Client: The target is an archaeal arsenate reductase (glutaredoxin): MTTLYHNPRCSKSRSALAMCQASDQDVNVRLYLNEPLTIEELNGILSRLKGPVSKIVRTKDTKFKLVDSTMLNLEEADSIAEFLSLHGHLMERPLLDDGTTAIIGRPVEHLDQLL

The starting nanobody, numbered sequentially, is: EVQLVESGGGLVQAGGSLRLSCAASGSIFDVDVMGWYRQAPGKQRVVVASIFSSGFIKYSNSVKGRFTISRDNAKNTVYLQMNSLKPEDTAVYYCWLLLESGAEYWGQGTQVTVSS

The two are predicted to dock like this:
Amino acid sequence: MTTLYHNPRCSKSRSALAMCQASDQDVNVRLYLNEPLTIEELNGILSRLKGPVSKIVRTKDTKFKLVDSTMLNLEEADSIAEFLSLHGHLMERPLLDDGTTAIIGRPVEHLDQLL
Amino acid sequence: EVQLVESGGGLVQAGGSLRLSCAASGSIFDVDVMGWYRQAPGKQRVVVASIFSSGFIKYSNSVKGRFTISRDNAKNTVYLQMNSLKPEDTAVYYCWLLLESGAEYWGQGTQVTVSS
Repeated sequence: MTTLYHNPRCSKSRSALAMCQASDQDVNVRLYLNEPLTIEELNGILSRLKGPVSKIVRTKDTKFKLVDSTMLNLEEADSIAEFLSLHGHLMERPLLDDGTTAIIGRPVEHLDQLL
Repeated sequence: EVQLVESGGGLVQAGGSLRLSCAASGSIFDVDVMGWYRQAPGKQRVVVASIFSSGFIKYSNSVKGRFTISRDNAKNTVYLQMNSLKPEDTAVYYCWLLLESGAEYWGQGTQVTVSS
């Protein structure tokens, strides 16, 4: 099952949605800020993520400095999953996951690999 | 505010060609994507083609190879060249623009009718 982790307030996430809608695939849209991801779901995504797992955390977001990151280890998927289960707004978006591979859509055209 | 004005629609026989134009005017800053949607009678509006600020282009499979999207950045205008038209291409075609800010704009639509 292909899932787009979507933030409708983010223009890049809306661009990703348009790309998914042009595809013939059924894409499930998860509003992860309304329905938070569990540690188990995040570990699954991280195990499938293409590229370094550290890229899934928005460390340059101004809100990153407002949360406690003292226990965050950007080299450890388990640490990242715990952090993002508490601070889902700091997960990078758009994120597309076909159940085998997860890709961050920055730039958004990289998502076409799964469509 | 941004205004989108479509032109170029009409009636054409199957196998024919049409070229749609969409001129964007107003307070246009940092365009993320421009494109075309269409809505056939009794159906939902669906994406036809998109052109991203990077130059990346995505077509729906139903039009790939027959339609070509392009843009003139100096005029903030996007075009849709429609070749080898089929009756199933009959729809109202809408121009669409998404800014980096997240602002989204739609044109009023132009009718394309393809007779057999």

Consultant: All structures and binding effects here are predicted, not measured.

Client: What does A103R do in the binder's CDR3?

Consultant: A103 has no assignable contacts, because the starting design has no reliable placement on the target. The change is predicted to diminish binding. The placement stays uncertain, so contacts cannot explain why.

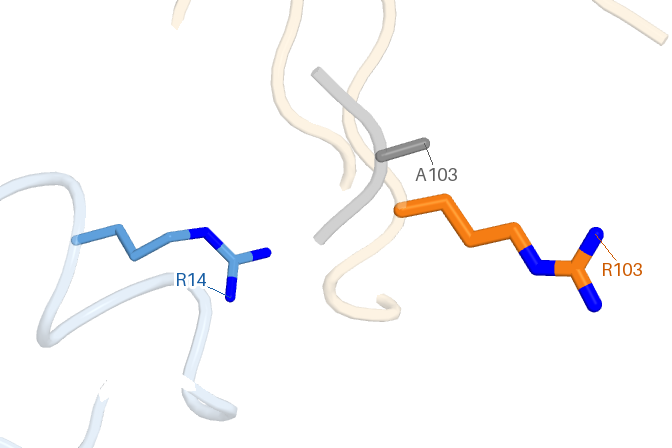
A103R near target R14, with the old side chain gray, the new one orange and target residues blue. Throughout, dashed lines are the polar contacts of just the one model drawn; only those that persist from model to model count as bonds in the text.

Client: What about F56Y/E104D, in CDR2 and CDR3?

Consultant: Neither old residue has dependable contacts. Together the changes are predicted to boost binding, and this variant becomes the parent. Y56 lies against target M19, E109 and D112, hydrogen bonding to D112, while D104 forms a salt bridge with target R14. Either could help anchor the binder.

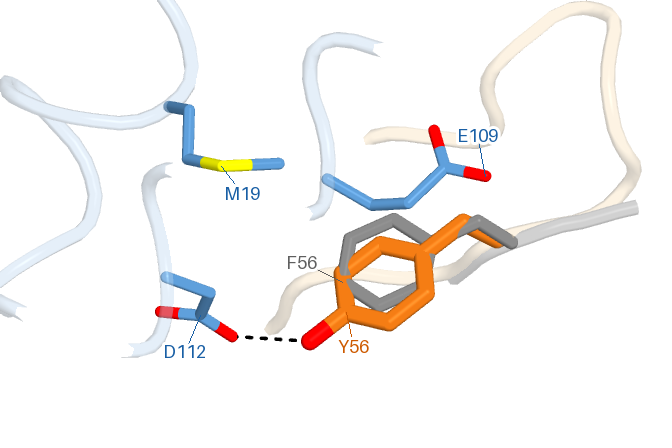
F56Y with target M19, E109 and D112.

Client: And F52Y, in CDR2?

Consultant: F52 rests on target S15, M19 and V108. Tyrosine is predicted to boost binding and is carried forward. It keeps that packing and hydrogen bonds to the target backbone at S15 and M19, so the added hydroxyl probably supplies the gain.

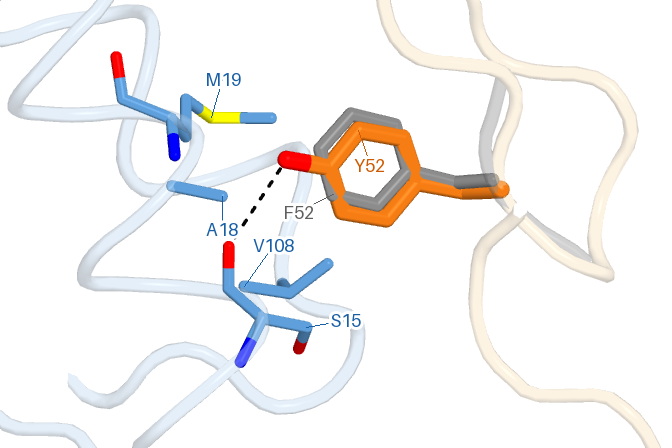
F52Y with target S15, A18, M19 and V108.

Client: What happens with Y52F/Y56F?

Consultant: The parent's tyrosines hydrogen bond to the target, Y52 to its backbone and Y56 to D112. Removing both hydroxyls is predicted to diminish binding sharply. The rings keep their packing, but those bonds vanish and binder K58 loses contact with D112. The drop exceeds the earlier gain from Y52, suggesting that the Y56 hydroxyl matters too.

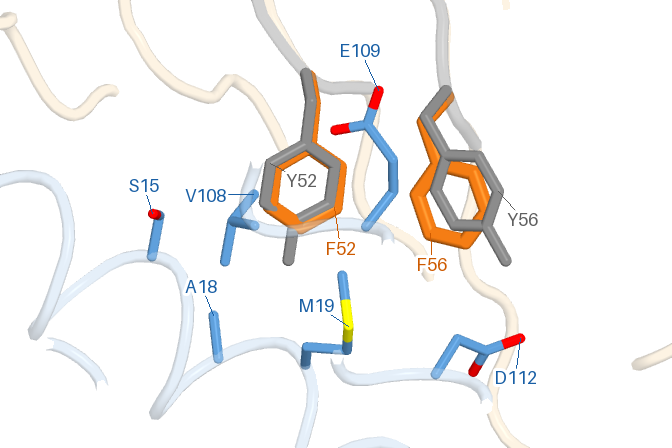
Y52F/Y56F with target S15, A18, M19, V108, E109 and D112.

Client: How about D32L/Y56H?

Consultant: D32, in CDR1, forms a salt bridge with target K12, and Y56 spans target M19, E109 and D112. This pair is predicted to diminish binding. L32 touches target S11, K12 and S15 but cannot pair charges. H56 keeps the D112 hydrogen bond yet loses M19, and binder V33 leaves target S15. Either change could be responsible.

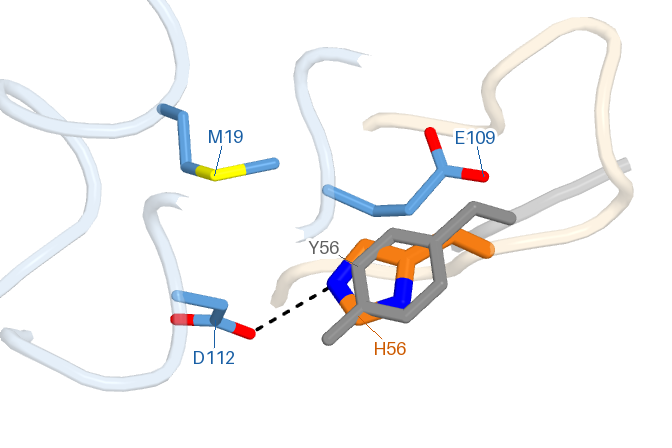
Y56H with target M19, E109 and D112.

Client: What does S53V do?

Consultant: S53, in CDR2, only grazes target K12. Predicted binding is essentially unchanged, and the parent stays. Valine makes just as little contact, which probably explains the tolerance.

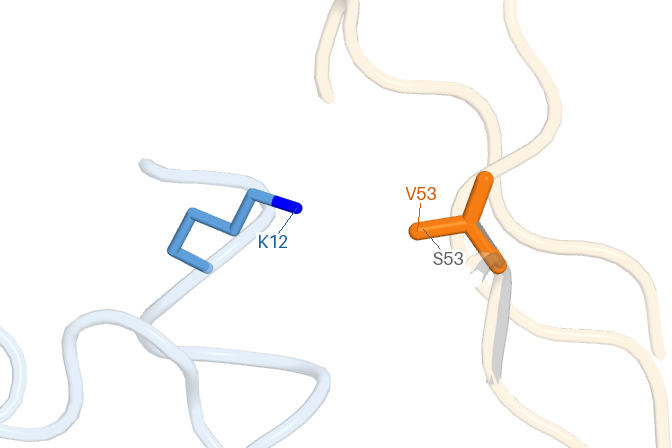
S53V with target K12.

Client: And Y59D/D104N?

Consultant: Y59, in CDR2, brushes target A22, while D104 pairs with target R14. The variant is predicted to diminish binding. D59 remains peripheral, and neutral N104 hardly reaches R14. The lost salt bridge is the likelier cause, though Y59D may contribute.

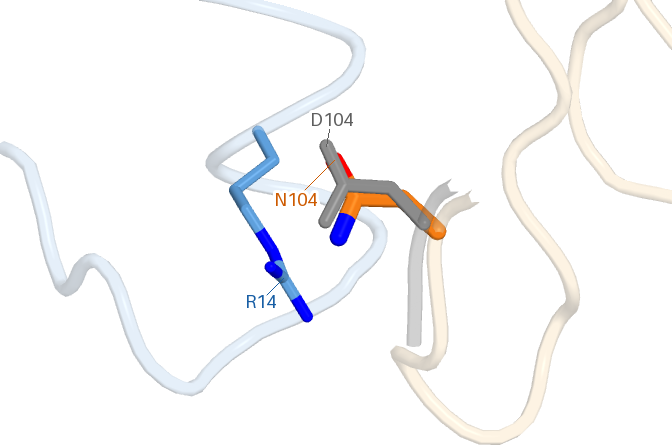
D104N with target R14.

Client: What about K58E, in CDR2?

Consultant: K58 lies along target M19 and A22 and forms a salt bridge with D112. Reversing its charge is predicted to diminish binding greatly. The variant has no reliable placement, plausibly because glutamate would repel D112.

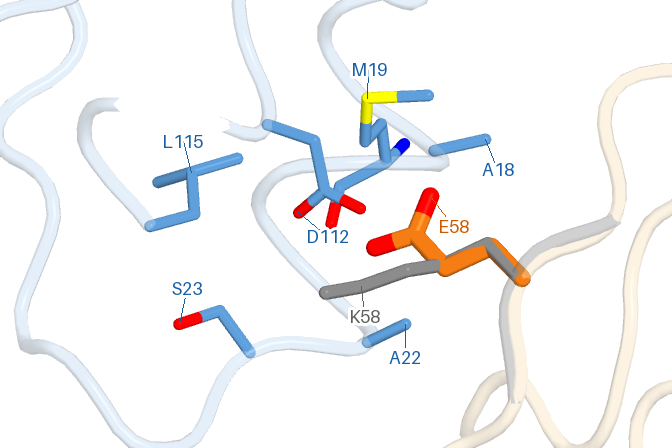
K58E laid onto the parent's pose, with target A18, M19, A22, S23, D112 and L115.

Client: How does Y56L fare?

Consultant: Y56 covers target M19 and E109 and hydrogen bonds to D112. Leucine is predicted to diminish binding. It touches only D112, and the binder shifts: its framework V47 moves from target Q21 and A22 to A18, while Y52 and the S54 backbone gain contacts with E109. These apparently cannot make up for the missing ring and hydroxyl.

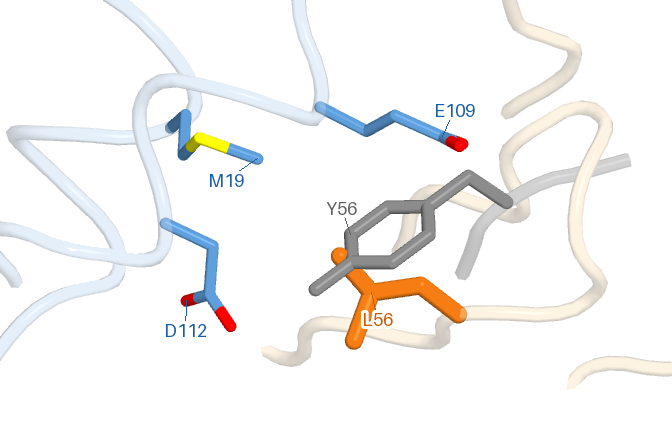
Y56L with target M19, E109 and D112.

Client: And Y52W/D104W?

Consultant: Y52 sits on target S15, M19 and V108, and D104 pairs with target R14. The two tryptophans are predicted to diminish binding substantially. W52 hydrogen bonds to S15 and touches A18 and M19, but loses V108. W104 leaves R14 for A18. The binder's D32 salt bridge to K12 and S54 hydrogen bond to E109 also disappear. Added bulk may disturb the fit, but neither change can be singled out.

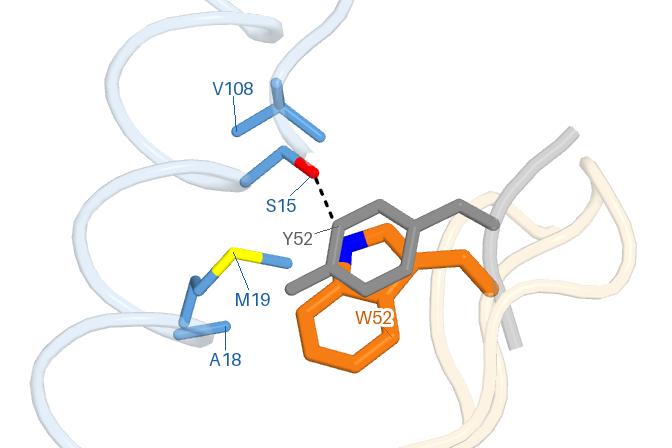
Y52W with target S15, A18, M19 and V108.

Client: What about Y56W?

Consultant: Y56 combines packing on target M19, E109 and D112 with a hydrogen bond to D112. Here the change is predicted to diminish binding steeply. Tryptophan touches the same residues without that bond, and binder K58 loses D112, as it does in the double phenylalanine variant. Tyrosine may help organize both contacts to this aspartate.

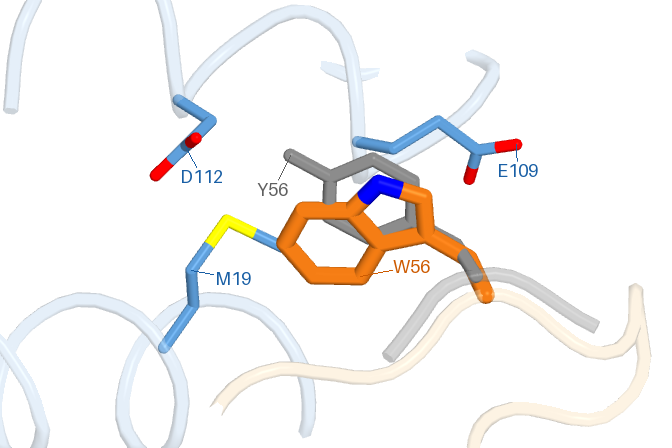
Y56W with target M19, E109 and D112.

Client: What does A103P do?

Consultant: A103 makes no consistent contact with the target. Proline is predicted to boost binding, and this variant becomes the parent. P103 only skims target R14, but the binder's L99 backbone gains a hydrogen bond to target S11. Binder V33 and Y52 lose their S15 contacts, including the Y52 hydrogen bond, so that bond seems dispensable. Proline restricts the backbone and may hold CDR3 in a favorable shape.

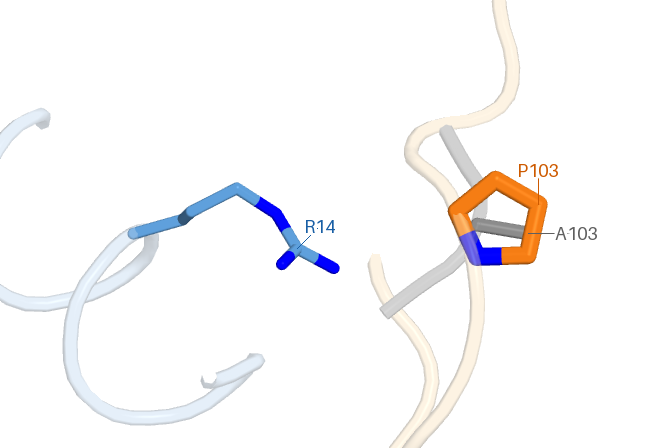
A103P with target R14.

Client: And Y56R?

Consultant: Y56 still rests on target M19, E109 and D112. Arginine is predicted to diminish binding severely, leaving no dependable placement. Although a positive charge might seem suited to those acidic residues, the site appears to favor tyrosine's particular shape and hydroxyl.

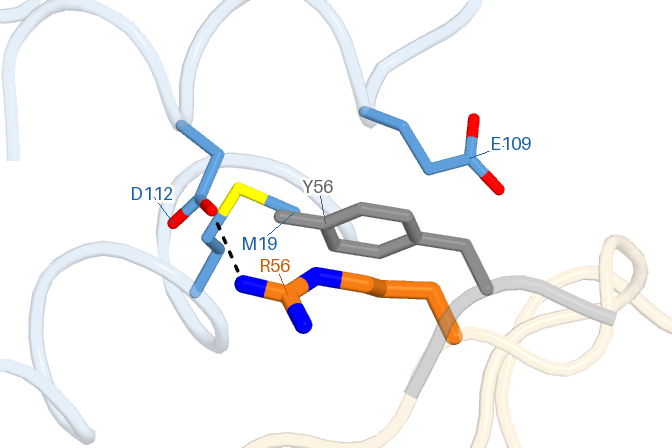
Y56R with target M19, E109 and D112.

Client: How about D104E?

Consultant: D104 holds the salt bridge to target R14. The longer side chain is predicted to diminish binding considerably. E104 scarcely contacts R14, and the binder's L99 loses its bond to target S11, although L98 now touches S11 and Y52 regains its bond to S15. With the charge unchanged, aspartate's shorter reach is probably what fits.

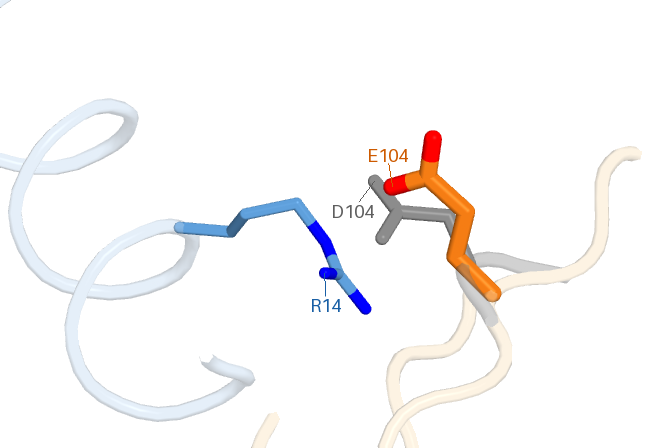
D104E with target R14.

Client: What happens with S101T, in CDR3?

Consultant: S101 makes only glancing contact with target S11. Binding is predicted to stay about level, so the parent is kept. Threonine is equally peripheral, and its extra methyl seems to matter little.

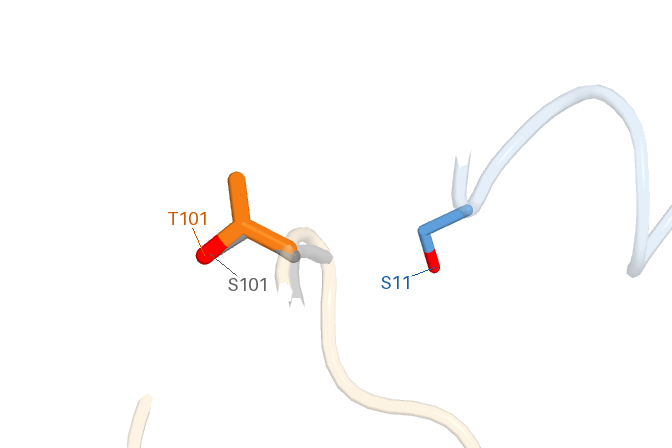
S101T with target S11.

Client: And G102N?

Consultant: G102, in CDR3, hydrogen bonds to target R14 through its backbone. Asparagine is predicted to diminish binding. That bond survives and Y52 regains its bond to target S15, but the link from binder L99 to target S11 disappears. Glycine may permit a loop shape that asparagine makes less favorable.

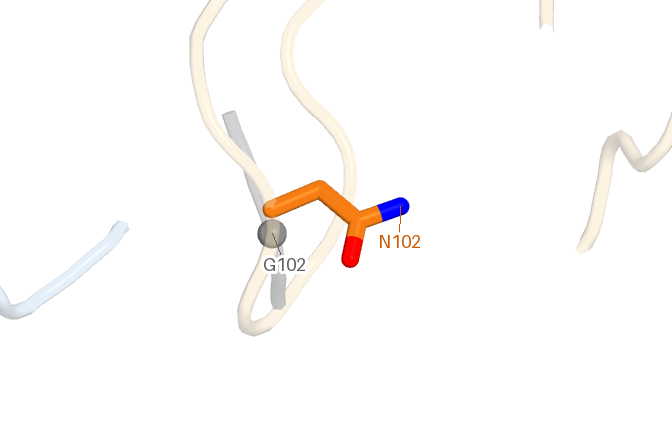
G102N, with no target residue close enough to be drawn.

Client: Which design comes out best overall?

Consultant: The one carrying F52Y/F56Y/A103P/E104D: EVQLVESGGGLVQAGGSLRLSCAASGSIFDVDVMGWYRQAPGKQRVVVASIYSSGYIKYSNSVKGRFTISRDNAKNTVYLQMNSLKPEDTAVYYCWLLLESGPDYWGQGTQVTVSS

Together these changes are predicted to boost binding greatly over the start, with a confidently modelled interface on a mostly helical target surface.

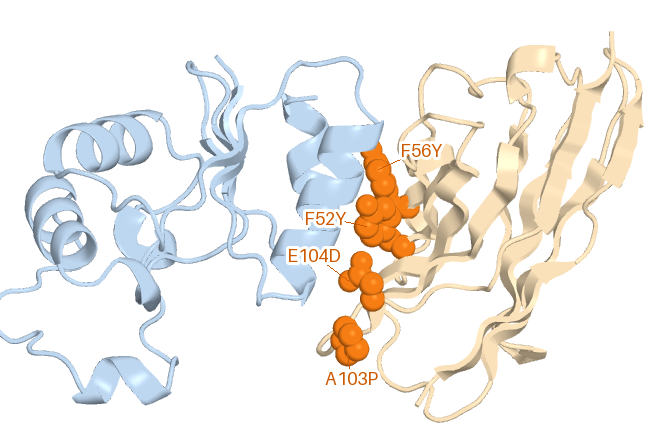
The final complex, target pale blue and binder pale orange, with side chains that differ from the start as orange spheres.

Client: What does this target want from a binder?

Consultant: The predictions favor matched charges around a hydrophobic patch. In CDR2, they favor tyrosine at 52 over target M19 and V108, tyrosine at 56 hydrogen bonding to D112, and lysine at 58 pairing with that same aspartate. In CDR3, they favor a short acidic side chain at 104 for target R14, with glycine at 102 and proline at 103 probably shaping the loop.

Binder D32 and E100 pair with target K12, and S54 hydrogen bonds to E109. Binder V47, W96 and L98 add packing, and N61 reaches target D24, though none of these supporting positions is changed alone. Positions 53 and 101 tolerate the small substitutions tried.

The predictions argue against replacing Y56, reversing the charge at 58, lengthening D104 and probably neutralizing it, putting asparagine at 102, or placing tryptophans at both 52 and 104.